# Lecture notes: a minibinder for the DUF4176 domain-containing protein of *Weissella minor*

The target is the DUF4176 domain-containing protein from *Weissella minor*; the sequence shown may be one domain of it.

Target sequence: MELASFNEMKGTIMELEYLPLGSVVKLKGGDAELMIIGRLPIMSNEEQSEALVYDYMACLDPVGVNVEEAYYFNQDDINEVVFEGYASKQEVEFQNKLAQWLVENDGKFQKGRVD

Starting binder, 81 residues: QRSLSSALSKEALRALLRALRRSPDPLILLFELHRAIAKSEDISEEEKEEFKKEIKEIASDFGLALAYIPGNHAVFMISFN

A model of the two together, with the target as the first chain:
Amino acid sequence: MELASFNEMKGTIMELEYLPLGSVVKLKGGDAELMIIGRLPIMSNEEQSEALVYDYMACLDPVGVNVEEAYYFNQDDINEVVFEGYASKQEVEFQNKLAQWLVENDGKFQKGRVD
Amino acid sequence: QRSLSSALSKEALRALLRALRRSPDPLILLFELHRAIAKSEDISEEEKEEFKKEIKEIASDFGLALAYIPGNHAVFMISFN
């Protein structure tokens, strides 16, 4: 009886796979503070015909959106979460749909890498 | 002759857009087609804008929001329209 409740409590907690929009992070090897403005950006690579997917698209905090200087990186590139953004009910619903989309489209994209 | 070449290139692009709408798995072709339009030297800037608008509509039908970036790059964001 008691042992089942421990695992059930962990199984019922919803955890977001991605940081919410407006989260600010620092990457490994750098000091810049980057504000997350998108999740799962799919990029066309000019030198190759293959589309690349990253976990995040970000801009410089406090500069804001500049598509010519946007940053693209993955979960493993994050060294520190400086600030975690607002997660509304709509955000939770969006990430649930995103998880389903990833399952349905598994293997269609190559994961991009920060070099 | 060059005007005719330009018109044929436009018609080829329209044929590819029609094929894209019927594709069961459009994402790879969508990425390649936007690059072909961006790199074309045979269609006018006005015609490029028409094609970009149509590509954005098709991407939206597949749940993607499209933004064009200078230098022949595009970013597609999942939107669930």

Every structure and every verdict on binding below is computed, and no experiment stands behind any of them.

## Trial 1: Glu32Ser

Each trial modifies the current lead, which for now is the starting binder. Glu32 sits on the binder's second helix, where it only grazes the target's Ser49. The replacement swaps an acidic side chain for a small polar one.

The Glu32Ser mutant should bind the target about as well as the current lead, which stays unchanged. Ser32 has no steady contact with the target, and the binder's Met77 loses its contact with the target's Arg39. Since Glu32 did little at the interface, a near-neutral result is unsurprising.

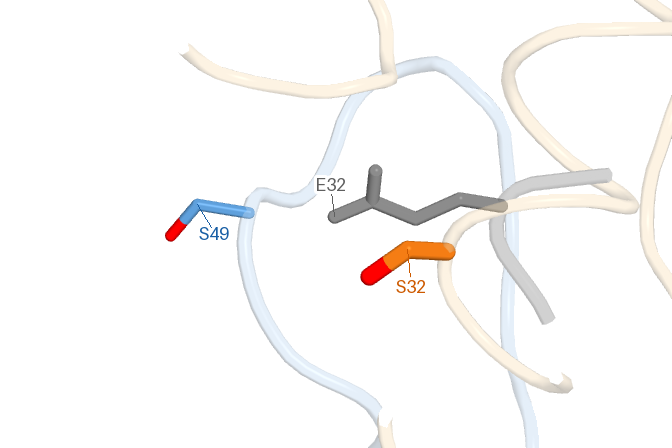
Glu32Ser, with the old side chain in gray, the new one in orange and the target's Ser49 in blue. Throughout, dashed lines are the polar contacts of just the one model drawn; only those that persist from model to model count as bonds in the text.

## Trial 2: Met77Glu + Ile78Glu

Both residues lie on the binder's second strand. Met77 rests against the target's Gly38, Arg39 and Pro41, while Ile78 reaches Leu40, Leu98 and Trp101.

Once Met77Glu + Ile78Glu is introduced, the binder becomes a far weaker one by prediction, and the lead is kept. The variant's modelled pose is too uncertain to read new contacts from. A likely reason is that two acidic side chains replace apolar ones, and Ile78 in particular faced a greasy patch of the target.

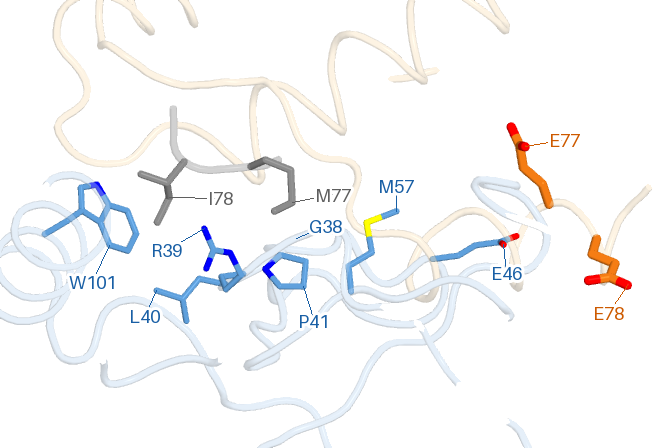
Met77Glu + Ile78Glu, laid onto the earlier design's pose, near the target's Gly38, Arg39, Leu40, Pro41 and Trp101.

## Trial 3: His34Arg + Ala74Pro

His34, on helix 2, hydrogen-bonds to the target's Ser44 and lies against it. Ala74, on strand 2, pairs with the same Ser44, backbone to backbone.

His34Arg + Ala74Pro in the binder: likely a poorer binder than the current lead, which stands. Again the pose is not reliable enough to describe contacts. Proline has no backbone N–H, so it probably suits a pairing strand badly, but the trial cannot separate its effect from that of Arg34.

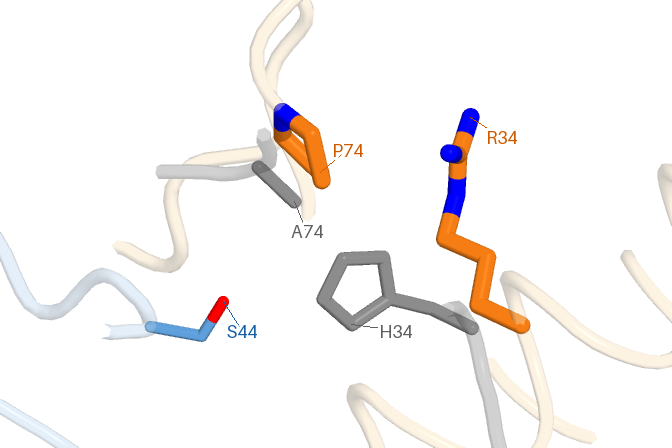
His34Arg + Ala74Pro beside the target's Ser44.

## Trial 4: Asn72Gly

Asn72, on strand 2, makes only light contact with the target's Ser44 and Glu46. The replacement removes its side chain altogether.

Let's talk about Asn72Gly: it is predicted to help binding, and it becomes the current lead. Gly72 still brushes Ser44 and Glu46, and now Asn45. Elsewhere, the binder's Leu27 gains contact with the target's Asn105 and Lys108, and Ile28 also meets Lys108, while Phe31 loses Phe109. Perhaps the smaller residue lets the strand sit better, though the contacts don't prove it.

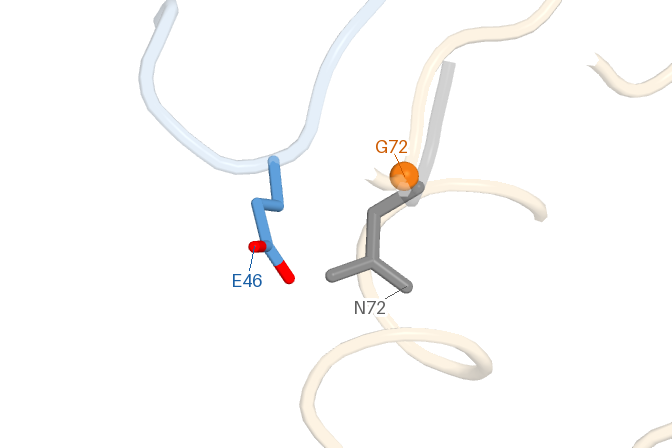
Asn72Gly near the target's Glu46.

## Trial 5: Leu27Ile + Ile69Val

Leu27, on helix 2, touches the target's Trp101, Asn105, Lys108 and Phe109. Ile69, on strand 1, lightly meets Met43, Val67 and Tyr72.

Leu27Ile + Ile69Val likely makes the binder looser than the current lead, which is retained. Ile27 keeps Trp101 and Phe109 but loses Asn105 and Lys108; Val69 loses Met43. The binder's Arg35 and His73 also lose hydrogen bonds, to Ser44 and Asn45 respectively. All four side chains are apolar, so the reduced contact may matter more than polarity; which replacement is to blame stays open.

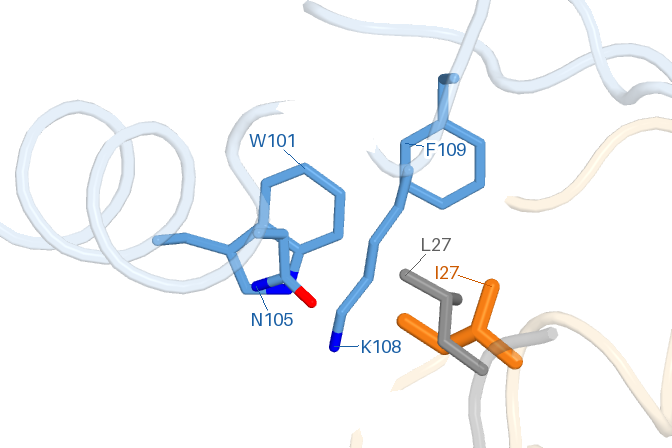
Leu27Ile with the target's Trp101, Asn105, Lys108 and Phe109.

## Trial 6: Lys39Arg + Ser79Thr

Lys39, on helix 2, lies against the target's Glu46, and its side chain hydrogen-bonds to that residue's backbone. Ser79, in the closing loop, just reaches Phe94.

The Lys39Arg + Ser79Thr mutant should bind the target more avidly than the current lead, and it takes over that role. Arg39 keeps the hydrogen bond, and Thr79 touches Phe94 as lightly as before. Arginine preserves the positive charge near an acidic residue, but the contacts don't explain the gain or assign it to either replacement.

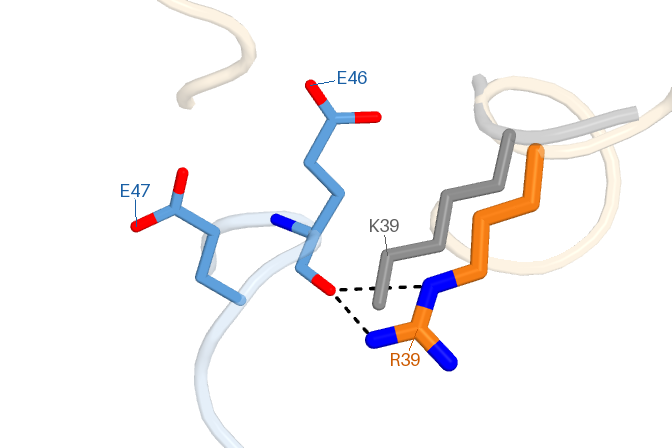
Lys39Arg near the target's Glu46 and Glu47.

## Trial 7: Leu27Gln

In the new lead, the binder's Leu27 rests on the target's Trp101, Asn105 and Lys108. This replacement, made alone, puts a polar amide there.

Once Leu27Gln is introduced, the binder becomes a weaker one by prediction, so the lead holds. Gln27 now meets only Phe109, while Phe31 gains contact with Ser44 and Phe109. The likely cost is a polar group set against an aromatic ring where an apolar side chain had served.

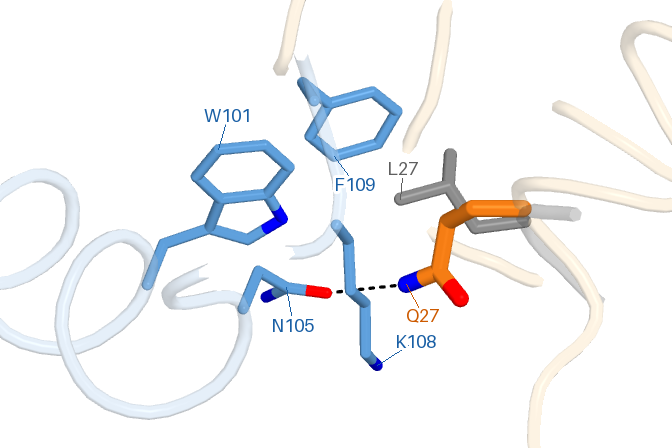
Leu27Gln with the target's Trp101, Asn105, Lys108 and Phe109.

## Trial 8: Gly72Ala + Phe80Leu

Gly72 pairs with the target's Glu46, backbone to backbone. Phe80, in the closing loop, covers Phe94, Lys97, Leu98 and Trp101.

Gly72Ala + Phe80Leu in the binder: likely a poorer binder than the current lead, which is unchanged. Ala72 lies close to Ser44, Asn45 and Glu46 but loses the backbone pairing, and Leu80 no longer reaches Leu98. Losing an aromatic ring beside Phe94 and Trp101 may hurt, but both sites lost something.

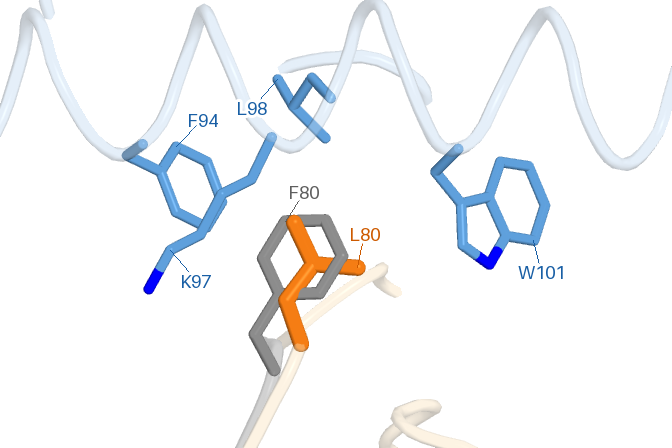
Phe80Leu with the target's Phe94, Lys97, Leu98 and Trp101.

## Trial 9: Phe76His + Phe80Leu

Phe76, on strand 2, pairs through its backbone with the target's Ile42. Phe80 holds the same four residues as before.

Let's talk about Phe76His + Phe80Leu: it is predicted to hurt binding badly, and the lead remains. His76 keeps the backbone pairing and also leans on Ile42. Leu80 retains only Phe94 as a packing partner, plus a hydrogen bond from its own backbone to Lys97. His34 loses its contacts with Ser44. Less apolar cover at position 80 fits the result, though His76 may share the cost.

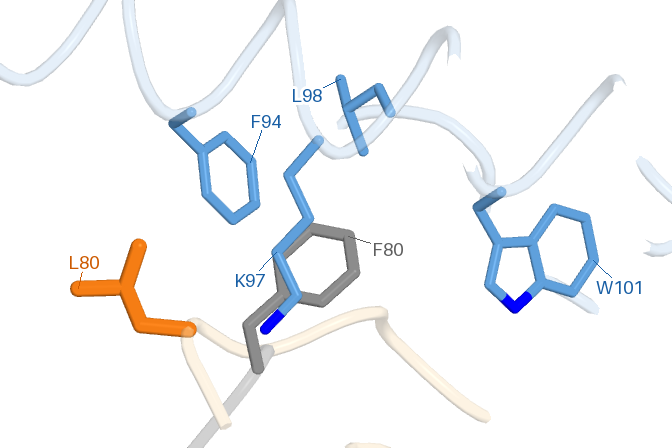
Phe80Leu, in the variant that also carries Phe76His, with the target's Phe94, Lys97, Leu98 and Trp101.

## Trial 10: Asp25Gly + Arg35Gln

Asp25, in a loop, forms a salt bridge with the target's Lys108. Arg35, on helix 2, hydrogen-bonds to Ser44 and lies along Asn45 and Glu46.

Asp25Gly + Arg35Gln likely makes the binder much looser than the current lead, which stays in place. Gly25 has no steady contact. Gln35's side chain hydrogen-bonds to the backbones of Asn45 and Gln48 and touches Ser49. The probable reason is charge: one replacement removes the salt bridge, the other a positive group near Glu46.

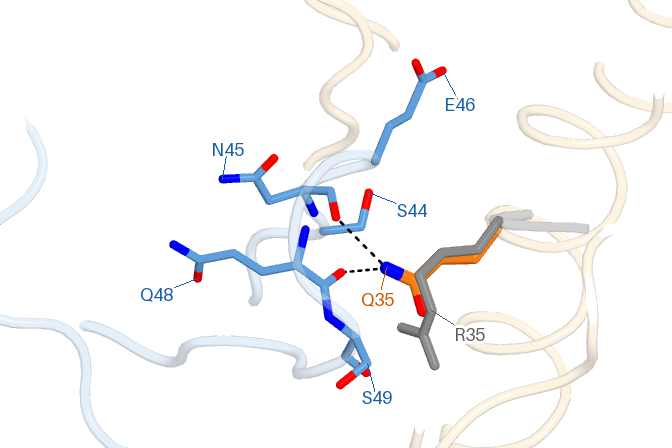
Arg35Gln among the target's Ser44, Asn45, Glu46, Gln48 and Ser49.

## Trial 11: Ala74Arg + Phe80His

Ala74 pairs with the target's Ser44 through its backbone, and Phe80 still covers Phe94, Lys97, Leu98 and Trp101.

The Ala74Arg + Phe80His mutant should bind the target far less avidly than the current lead, which is kept. Arg74 retains the pairing, and its side chain adds a hydrogen bond to Asn45's backbone and contact with Asn45 and Glu46. His80 keeps only a backbone hydrogen bond to Lys97. The lost apolar packing at position 80 probably outweighs what Arg74 gains.

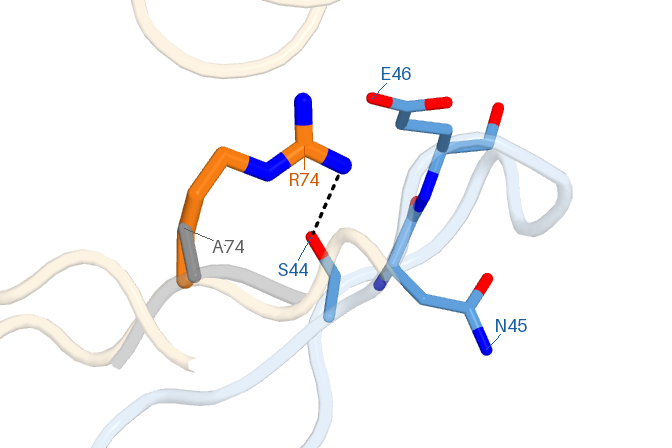
Ala74Arg near the target's Ser44, Asn45 and Glu46.

## Trial 12: Phe31Ile + Ile78Leu

Phe31, on helix 2, touches the target's Ile42 and Ala51. Ile78, on strand 2, fills in against Leu40, Leu98 and Trp101.

Once Phe31Ile + Ile78Leu is introduced, the binder becomes a tighter one by prediction, and the new current lead. Ile31 trades Ile42 for Phe109, and Leu78 keeps all three partners. Ile28 also reaches Phe109. Both sites stay apolar, which suits these neighbors, but the contacts don't show which replacement helps.

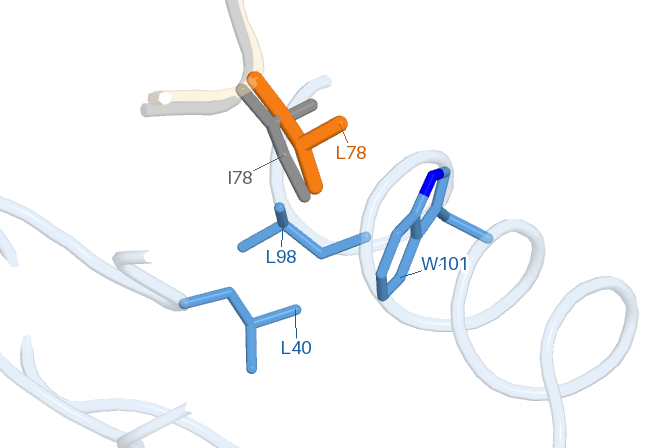
Ile78Leu with the target's Leu40, Leu98 and Trp101.

## Trial 13: Ile31Phe + Thr79Ser

This trial restores two earlier side chains in the new lead. Ile31 meets the target's Ala51 and Phe109; Thr79 only skims Phe94.

Ile31Phe + Thr79Ser in the binder: likely a far poorer binder than the current lead, which stands. Phe31 touches more of the target, namely Ile42, Ser44, Ala51 and Phe109, and Ser79 still skims Phe94. His73 loses Met43. The contact list doesn't explain so large a drop: more contact is not always better.

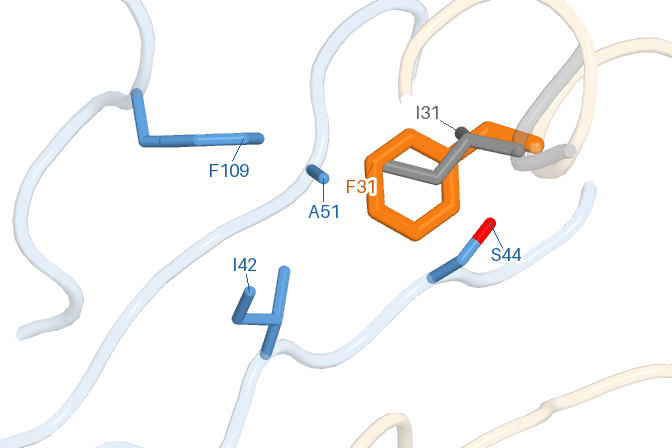
Ile31Phe with the target's Ile42, Ser44, Ala51 and Phe109.

## Trial 14: Leu78Ile + Phe80Trp

Leu78 sits against the target's Leu40, Leu98 and Trp101, and Phe80 against Phe94, Lys97, Leu98 and Trp101.

Let's talk about Leu78Ile + Phe80Trp: it is predicted to hurt binding, and the lead is retained. Ile78 keeps its partners and adds Lys97. Trp80 shifts to Gln90, Glu93 and Phe94, losing Leu98 and Trp101. The larger ring system may simply be too big for Phe80's place.

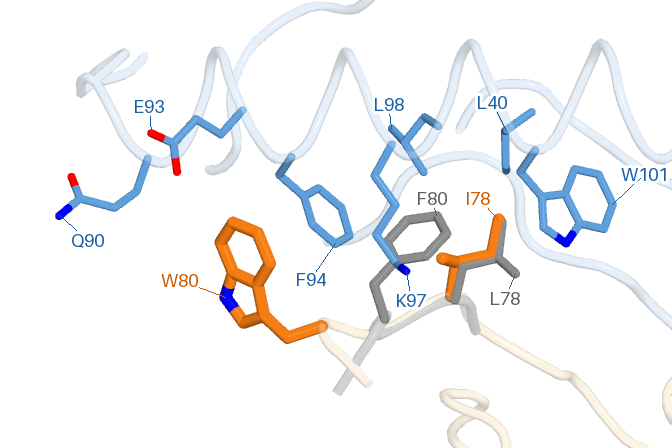
Leu78Ile + Phe80Trp among the target's Leu40, Gln90, Glu93, Phe94, Lys97, Leu98 and Trp101.

## Trial 15: Leu27Tyr + Ile69Trp

In this lead, Leu27 rests on the target's Phe109, and Ile69 on Val67. Both replacements bring in large aromatic side chains.

Leu27Tyr + Ile69Trp likely makes the binder looser than the current lead, which is unchanged. Tyr27 swaps Phe109 for Trp101, while Trp69 spreads over Met57, Val67 and Ala70. Meanwhile His34 loses Ser44, and Ala38 loses Glu46. The added bulk may disturb these neighbors, at one site or both.

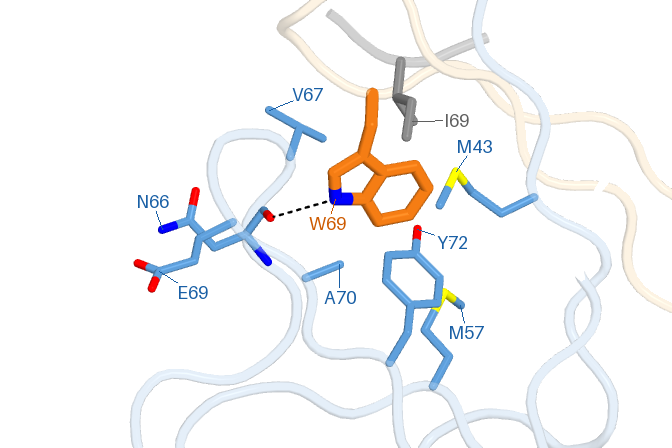
Ile69Trp near the target's Met57, Val67 and Ala70.

## Trial 16: Leu27Phe + Arg39Asn

Leu27 again starts against the target's Phe109. Arg39 lies loosely beside two acidic residues, Glu46 and Glu47.

The Leu27Phe + Arg39Asn mutant should bind the target less avidly than the current lead, which stays. Phe27 touches Ile42, Trp101 and Phe109, yet this wider contact brings no predicted benefit. Asn39 only brushes Glu46. Losing a positive charge beside the acidic pair may contribute, but the two effects can't be separated.

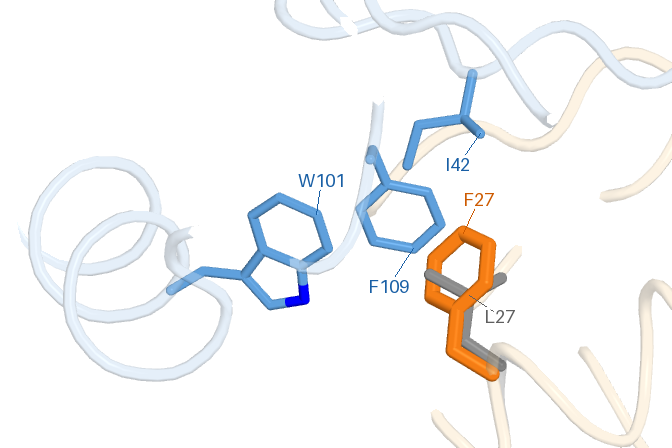
Leu27Phe with the target's Ile42, Trp101 and Phe109.

## The overall best

The best design is the lead from trial 12, carrying Phe31Ile, Lys39Arg, Asn72Gly, Ile78Leu and Ser79Thr. It is predicted to bind far better than the starting binder.

Final binder: QRSLSSALSKEALRALLRALRRSPDPLILLIELHRAIARSEDISEEEKEEFKKEIKEIASDFGLALAYIPGGHAVFMLTFN

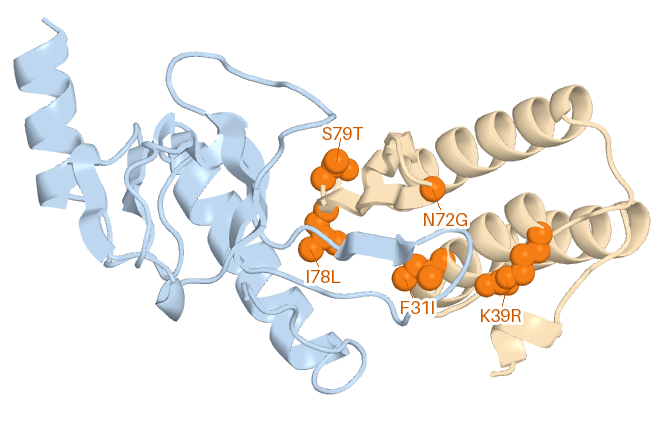
The whole final complex, with the target in pale blue, the binder in pale orange, and the side chains that differ from the start as orange spheres.

## What this target wants from a binder

The predictions favor an apolar core at binder positions 27, 31, 78 and 80, set against the target's Leu40, Ala51, Phe94, Leu98, Trp101 and Phe109. Leucine is the best choice tried at 27: glutamine alone is predicted to weaken binding, and isoleucine, tyrosine and phenylalanine do no better in paired trials. Phenylalanine at 80 outlasts leucine, histidine and tryptophan, though always with a second replacement present. Isoleucine at 31 and leucine at 78 look best together, with their separate shares unknown.

Strand 2 works largely through its backbone, at 72, 74 and 76, opposite the target's Glu46, Ser44 and Ile42. Glycine at 72 has the clearest support, having been tried alone. Proline at 74 is best avoided, with some doubt because Arg34 came with it.

Around the rim, charge should complement the target: an acid at 25 for Lys108, and arginine at 35 and 39 near Glu46. That evidence comes from paired replacements, so it is suggestive only. Above all, avoid acidic side chains at 77 and 78, and don't judge a replacement by how much it touches: at 27 and 31, broader contact came with weaker predicted binding.